# Mutating an antibody against a bacterial helix-turn-helix regulator

The target was a bacterial transcriptional regulator of the helix-turn-helix family, or possibly just one domain of it. The binder was an antibody Fv, with heavy (HC) and light (LC) chains each numbered sequentially.

Target: MDLRDRFAENLIRCRLAANLSQEELAMRASLNRTQISLLENSQRTPRIDTVVKVAGALEVDPSELLRGMRWQPSITKPGSFEFSE

Starting antibody: VH: DVQLQESGPSLVKPSQTLSLTCSVTGDSVTRNFWSWIRKFPGNRLEYMGYVDFDGETGYNPSLKSRISITRDTSKNQYYLDLNSVTTEDTATYYCANLRKDYWGQGTLVTVSA VL: DIVLTQSPATLSVTPGNSVSLSCRASQSVEDNLHWYQQKSHESPRLLIKAASTLMSGIPSRFSGSGSGTDFTLSINSVETEDFGMYFCQQGYELISTFGGGTKLEIK

Modelled complex:
Amino acid sequence: MDLRDRFAENLIRCRLAANLSQEELAMRASLNRTQISLLENSQRTPRIDTVVKVAGALEVDPSELLRGMRWQPSITKPGSFEFSE
Amino acid sequence: DVQLQESGPSLVKPSQTLSLTCSVTGDSVTRNFWSWIRKFPGNRLEYMGYVDFDGETGYNPSLKSRISITRDTSKNQYYLDLNSVTTEDTATYYCANLRKDYWGQGTLVTVSA
Amino acid sequence: DIVLTQSPATLSVTPGNSVSLSCRASQSVEDNLHWYQQKSHESPRLLIKAASTLMSGIPSRFSGSGSGTDFTLSINSVETEDFGMYFCQQGYELISTFGGGTKLEIK
């Protein structure tokens, strides 16, 4: 599990709950379908503006697309992402 | 656990259409991004194309006029059709989901008169 | 079209020694560079995803580094089971591409 996998899971869940196709979501977010497909196949780390556009198009808070993500800091080694339900 | 299995002919004559089936178990063909990849003699890999979550397809430009990828959601299968084959299409063909590291076992297809 | 150039084409190594394999992209793929291993008569297996993330079940002697256009797969203390083909693959575009491969063989 990494950041892109979790974002893709959240995006798919929210899109299906909104009953939107990838193309319909892309149009509403002022993106193209390829961008949505890349996100849902975990092939992109979304920019913050993309997160906001997609959340708006889904009529959800941007935090729903970031659900279950946590950054675990460390001062003795590199920090890490952690993922939860 | 997810399993992919290729099936189809092992020998195809030049100018015919190569048709392969990928059977997917343990996951839904409608909930993932599915690809065809081939390995030529000499160990070169070529990405051929995909069918995505909504049934949209994308193809390697070098194959675009000859390739078709389709799916049958009721059978949980997806397919490769490659038209007008030549001996240069001799390869081992894999169905795969690269992001999840799902691969079939591969099927050798020889194009020969 | 993103071209991946792998070098060397063949790498002969005595087990126990360490090696580095190179993959260079014709344009930036950010960290969307993945490394696969393919042994004789087997399907490819993902070793490293996203340039540096070691897949579960892959020995820790494998590591990946790089970003943008230049990437390296390192194998510390090669074992006999490591011989075979190694491919890089870019996942930056929906139509992916593979490098030409590096054959790792016994010296």

The site on the target was largely polar. It took in Arg4 and Asp5 near the N-terminus, Gln22 on a later helix, a helical stretch from Arg33 to Asn41, and the following loop through Arg44.

All structures and binding effects here were computed rather than measured, and they may be mistaken. Each round mutated the parent sequence, meaning the best design up to that point. Residues labelled HC or LC are the antibody's, and all others are the target's.

Round 1. LC lysine 49, a framework residue that formed a salt bridge with Asp5, was mutated to glycine. Predicted binding was far weaker, and no reliable complex could be modelled. Glycine removed both the charge and the reach of lysine, so the antibody probably needed that side chain opposite the target's acidic N-terminal residues.

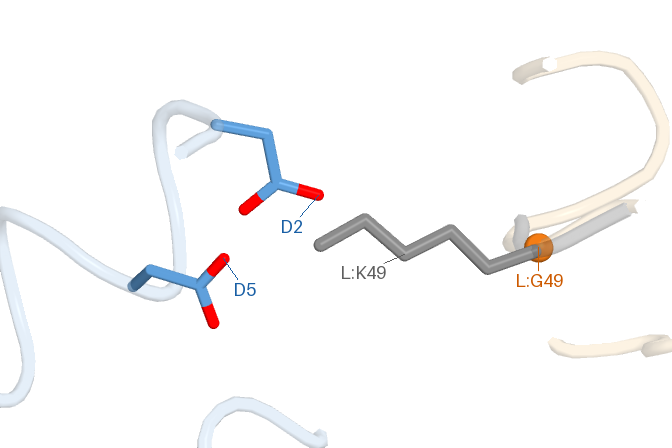
LC lysine 49 to glycine near Asp2 and Asp5, overlaid on the parent's pose, with the old side chain gray, the new one orange and target residues blue. Dashes in these pictures mark polar contacts in a single prediction; a bond that most other predictions lack is treated as absent in the text.

Round 2. Two mutations came together, LC aspartate 31 to glutamate and LC glycine 91 to arginine. The aspartate had paired with Arg4, and the glycine's backbone had hydrogen-bonded to Gln43. The variant was a poorer predicted binder. Both contacts survived, and LC Arg91 also rested against Gln43. However, LC Asn32 left Arg4 for the Gln43 backbone, and HC Arg99 lost its salt bridge to Asp5. The larger side chains may have unsettled their neighbours.

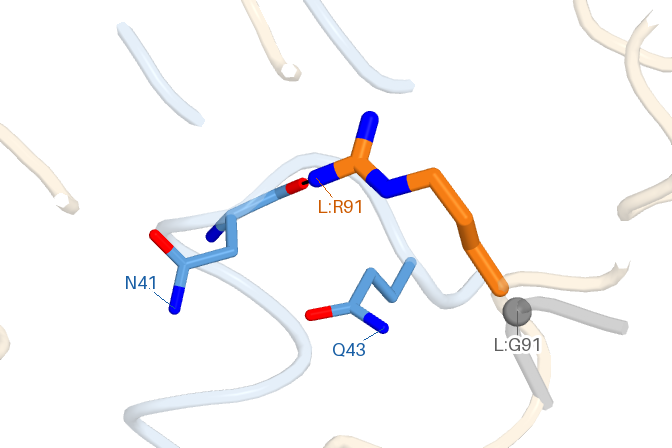
LC glycine 91 to arginine, with Asn41 and Gln43.

Round 3. LC asparagine 32, hydrogen-bonded to Arg4, went to serine, while LC leucine 94, nestled against Thr34, Ser37 and Leu38, went to glutamate. The pair was predicted to destabilize the complex severely. With no dependable structure to inspect, either the shorter polar residue or the new charge could have been responsible.

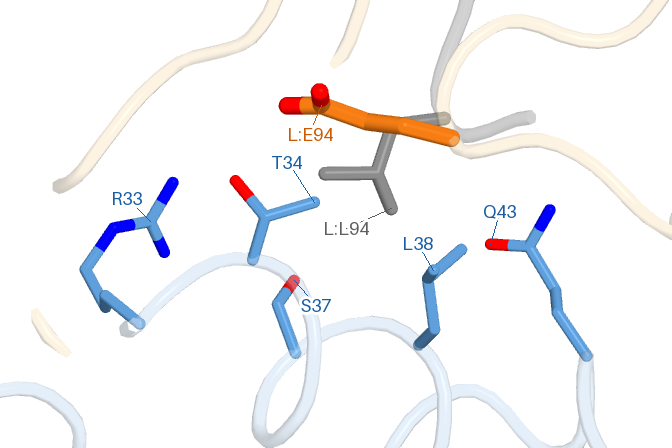
LC leucine 94 to glutamate beside Thr34, Ser37 and Leu38.

Round 4. HC arginine 31 to leucine was combined with LC glycine 91 to arginine. The HC arginine had no consistent target contact, and the glycine bonded to Gln43 through its backbone. Predicted binding was essentially unchanged. HC Leu31 only grazed Leu16. LC Arg91 kept the backbone bond and leaned on Gln43, while LC Asn32 again let go of Arg4. LC position 91 seemed able to hold a large residue, plausibly because a backbone bond needs no particular side chain.

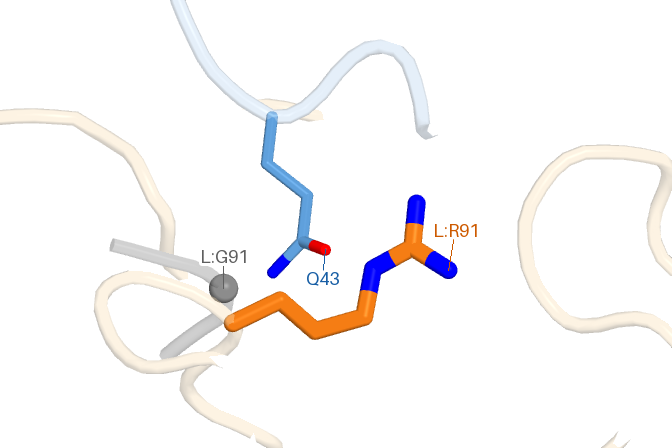
LC glycine 91 to arginine next to Gln43.

Round 5. LC leucine 94 to glutamate was tested alone, replacing the side chain that lay against Thr34, Ser37 and Leu38. The variant was predicted to bind far more weakly and had no convincing placement on the target. This mutation was therefore enough to account for round 3. A carboxylate pressed against this uncharged surface would probably shed water without gaining a compensating partner.

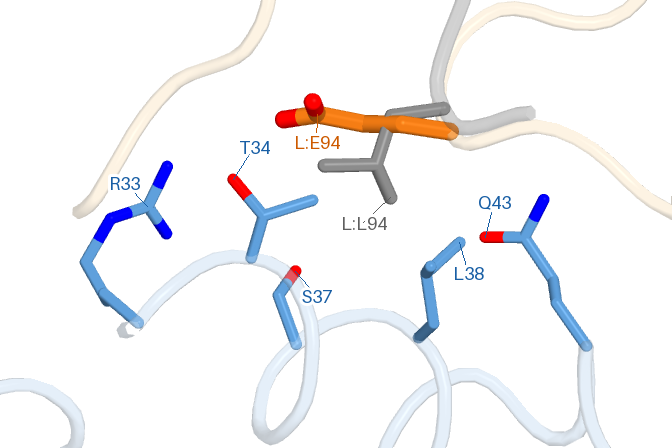
LC leucine 94 to glutamate facing the helix bearing Thr34, Ser37 and Leu38.

Round 6. HC phenylalanine 33 to leucine was paired with HC aspartate 54 to isoleucine. The ring had rested on Asn41, and the aspartate had lain against Gln22 and hydrogen-bonded to its backbone. Predicted binding was much weaker, leaving no trustworthy model. Isoleucine's side chain cannot hydrogen-bond and leucine lacks a flat face, but the two effects could not be separated.

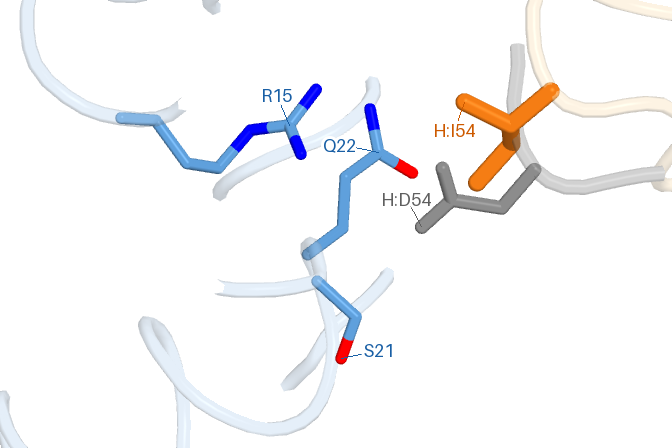
HC aspartate 54 to isoleucine, with Arg15, Ser21 and Gln22.

Round 7. LC aspartate 31, the salt-bridge partner of Arg4, became leucine. This was predicted to destabilize the complex greatly, and the binding arrangement became uncertain. Leucine is close to aspartate in size, so losing the negative charge opposite the arginine was the likely cause.

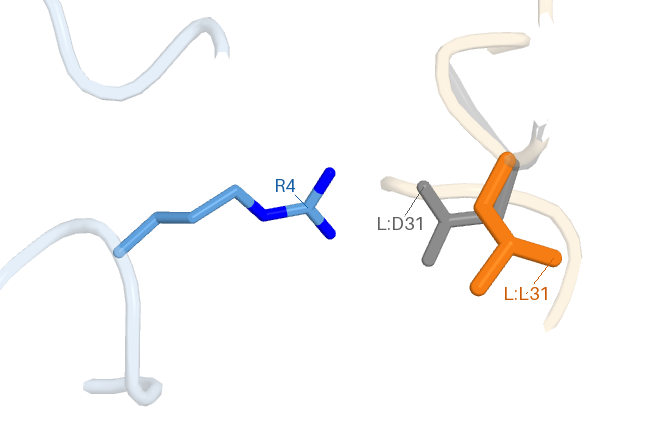
LC aspartate 31 to leucine near Arg4, overlaid on the parent's pose.

Round 8. HC phenylalanine 53, which sat against Glu40, was mutated to glutamate. The result was a poorer predicted binder. The new side chain touched Ile12, and HC Arg99 gained a bond to the Asp5 backbone, but HC Glu53 lay close to Glu40. Repulsion between the two carboxylates probably outweighed those gains.

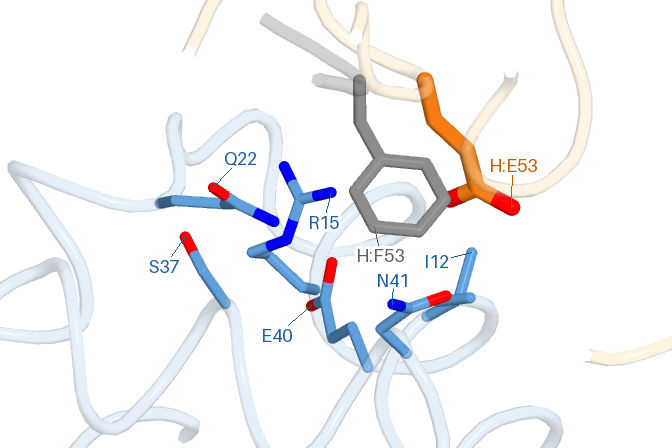
HC phenylalanine 53 to glutamate, with Ile12, Gln22 and Glu40.

Round 9. LC asparagine 32 to tyrosine and LC leucine 94 to phenylalanine put rings where the parent bonded to Arg4 and contacted Thr34, Ser37 and Leu38. The variant was predicted to bind much more weakly, and no credible complex emerged. Crowding at either position was a possible cause, though neither mutation was tested alone.

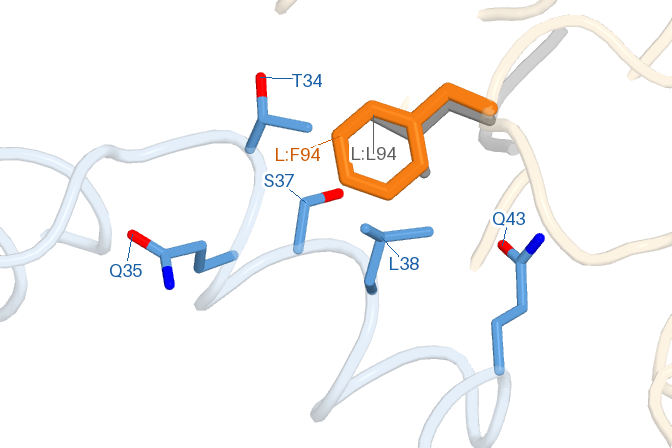
LC leucine 94 to phenylalanine near Thr34, Ser37 and Leu38, overlaid on the parent's pose.

Round 10. HC phenylalanine 33, resting on Asn41, went to tyrosine, and LC asparagine 32, bonded to Arg4, went to threonine. Predicted binding was weaker. HC Tyr33 stayed on Asn41 and added a hydrogen bond to Ser37, and HC Asp54 reached Ser21. But LC Thr32 only brushed Arg4 and Gln43, HC Arg99 lost Asp5, and LC Leu94 lost Thr34. The new hydrogen bond apparently did not repay the losses across the interface.

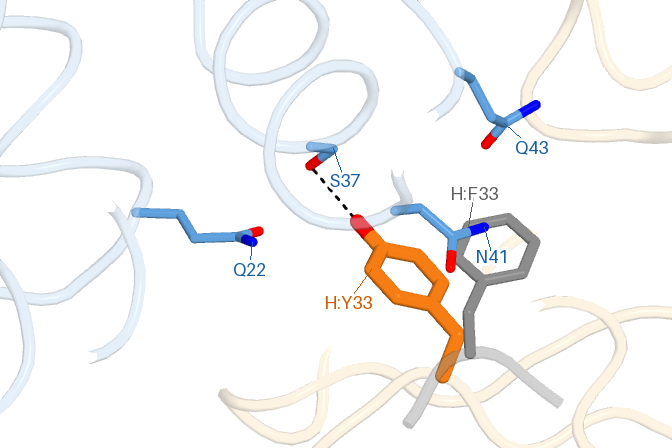
HC phenylalanine 33 to tyrosine beside Ser37 and Asn41.

Round 11. HC aspartate 52 to isoleucine accompanied LC glycine 91 to asparagine. The aspartate had formed a salt bridge with Arg33, and the glycine a backbone bond with Gln43. This was a far poorer predicted binder, with no well-defined complex. Since LC position 91 had accommodated arginine, losing the acid opposite Arg33 was the likelier explanation.

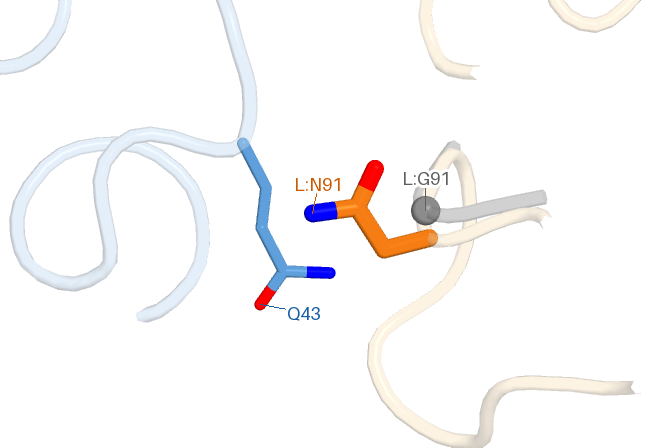
LC glycine 91 to asparagine, with Gln43.

Round 12. HC phenylalanine 53 to tyrosine and HC glutamate 56 to lysine changed the residues lying against Glu40 and Arg33, respectively. The pair was predicted to leave stability about the same. HC Tyr53 contacted Ile12 and Glu40 and bonded to the Glu40 backbone, and HC Asp54 picked up Ser21. HC Lys56 still lay along Arg33 despite the reversed charge, suggesting that this contact relied more on packing than on electrostatics.

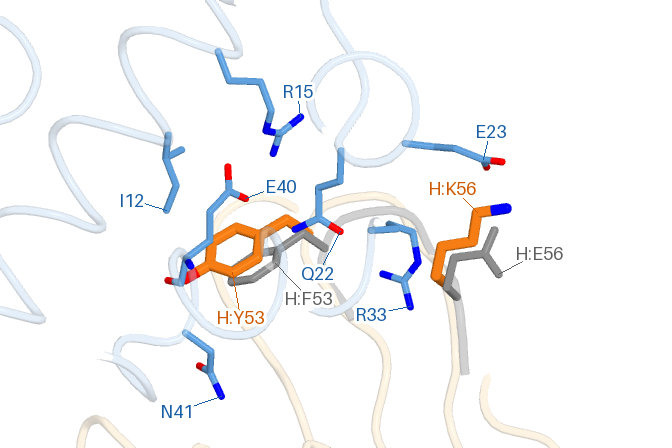
HC phenylalanine 53 to tyrosine and HC glutamate 56 to lysine, with Ile12, Arg33 and Glu40.

Round 13. HC aspartate 54, which touched Gln22 and bonded to its backbone, was shortened to serine. The variant was predicted to bind more weakly. Serine made only glancing contact with Gln22, and its hydroxyl was probably too short a substitute for the carboxylate.

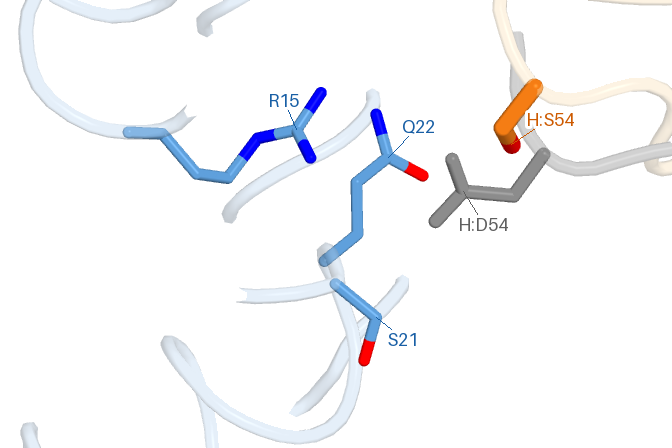
HC aspartate 54 to serine, with Arg15, Ser21 and Gln22.

Round 14. HC phenylalanine 53 to tyrosine returned, now with HC aspartate 54 to glycine, altering the contacts to Glu40 and Gln22. Together they were predicted to destabilize the complex. The tyrosine again touched Ile12 and bonded to the Glu40 backbone, but the glycine made no lasting contact. In light of rounds 12 and 13, the missing aspartate was the probable cost.

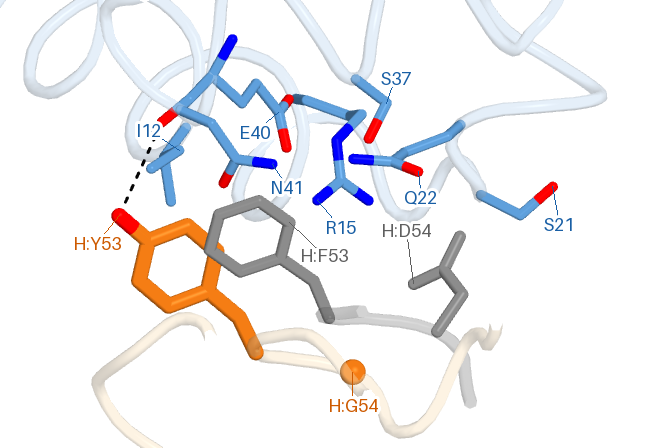
HC phenylalanine 53 to tyrosine and HC aspartate 54 to glycine, with Ile12, Gln22 and Glu40.

Round 15. LC glycine 91 went to asparagine and LC tyrosine 92 to leucine. Their backbones had bonded to Gln43 and Arg44, respectively, and the ring had also lain against Arg44. Predicted binding stayed about level. Both backbone bonds persisted, and LC Asn91 added contact with Gln43, although the packing on Arg44 and the HC Arg99 bridge to Asp5 disappeared. This part of CDR-L3 seemed to grip mainly through its main chain.

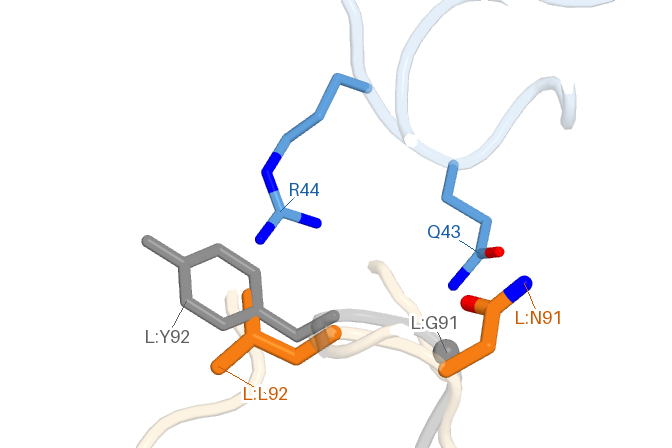
LC glycine 91 to asparagine and LC tyrosine 92 to leucine, with Gln43 and Arg44.

Round 16. HC aspartate 52, paired with Arg33, was mutated to threonine. Predicted binding was weaker. Threonine found no stable partner, and HC Asp54 lost its bond to the Gln22 backbone. The aspartate may have both matched the arginine's charge and helped position the rest of CDR-H2.

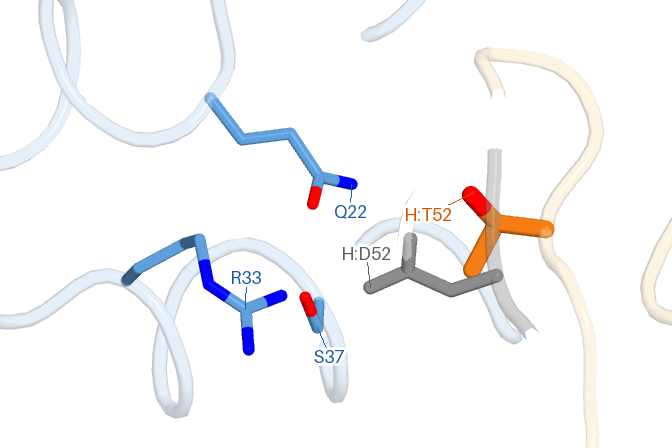
HC aspartate 52 to threonine, with Gln22, Arg33 and Ser37.

Round 17. HC arginine 31 to leucine was combined with HC glutamate 56 to tyrosine. The arginine had no regular partner, and the glutamate lay against Arg33. The variant was predicted to bind more tightly and became the parent sequence, carrying both mutations forward. HC Tyr56 packed against Arg33, HC Asp52 gained a hydrogen bond to Ser37, and HC Leu31 merely grazed Leu16. Aromatic rings pack well against arginine, which made the tyrosine the more plausible contributor, though it was not tested alone.

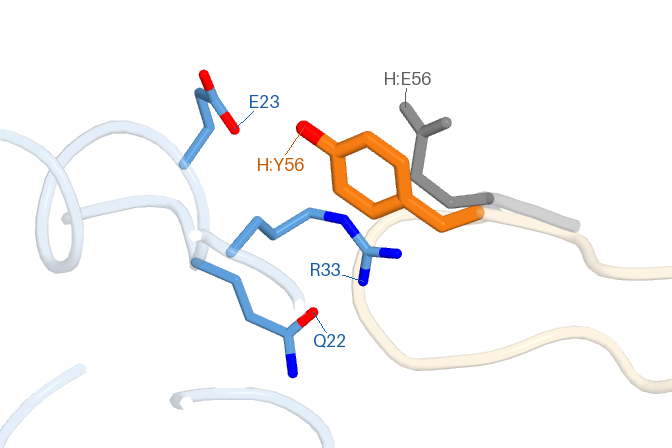
HC glutamate 56 to tyrosine, with Gln22, Glu23 and Arg33.

Round 18. HC phenylalanine 53, which in the new parent touched Ile12, Gln22 and Glu40, was mutated to asparagine. This was predicted to stabilize the complex, and the mutation was kept. HC Asn53 hydrogen-bonded to Gln22 and Glu40, HC Tyr56 gained contact with Gln22, and HC Arg99 bonded to Asn41, while LC Lys49 lost its bridge to Asp5. A neutral amide could probably satisfy these polar neighbours without the repulsion that glutamate had introduced.

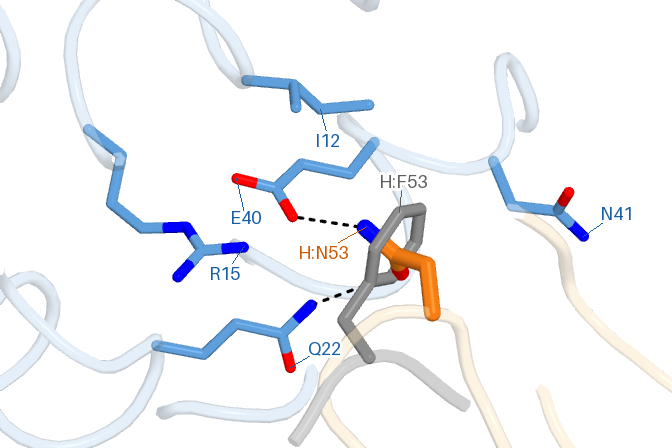
HC phenylalanine 53 to asparagine, with Ile12, Gln22 and Glu40.

The best design came from round 18 and carried HC Leu31, HC Asn53 and HC Tyr56 with the original light chain. Its interface was modelled with confidence, and it was predicted to bind far more tightly than the starting antibody.

Final antibody: VH: DVQLQESGPSLVKPSQTLSLTCSVTGDSVTLNFWSWIRKFPGNRLEYMGYVDNDGYTGYNPSLKSRISITRDTSKNQYYLDLNSVTTEDTATYYCANLRKDYWGQGTLVTVSA VL: DIVLTQSPATLSVTPGNSVSLSCRASQSVEDNLHWYQQKSHESPRLLIKAASTLMSGIPSRFSGSGSGTDFTLSINSVETEDFGMYFCQQGYELISTFGGGTKLEIK

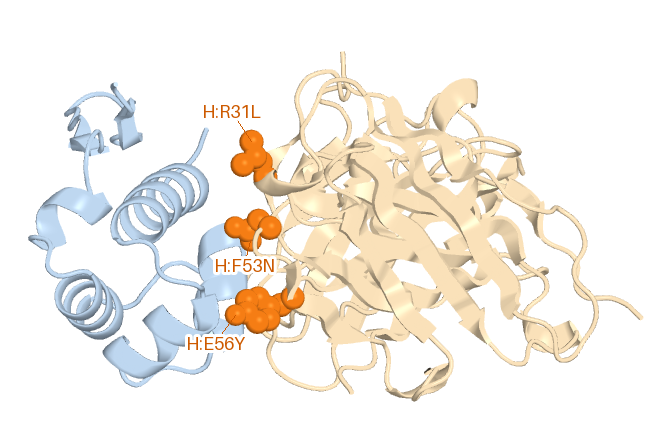
The final complex, with the target pale blue, the antibody pale orange and side chains differing from the start as orange spheres.

For this target, the predictions favored matching its charges. LC Asp31 faced Arg4 with support from LC Asn32, HC Asp52 faced Arg33, and HC Asp54 held the Gln22 backbone and, in the final model, paired with Arg15. On the acidic side, HC Arg99 met Asp5 and LC Lys49 ended up paired with Asp2.

Around those anchors, the predictions favored a neutral hydrogen-bonding residue at HC 53, a tyrosine against Arg33 at HC 56, and a leucine at LC 94 against Thr34, Ser37 and Leu38. HC Phe33 remained on Asn41. The backbone of LC 91 to 93 held Gln43 and Arg44, leaving some freedom in the side chains at 91 and 92. The predictions argued against removing the anchoring aspartates or LC Lys49, placing an acid beside Glu40, or putting one at LC 94.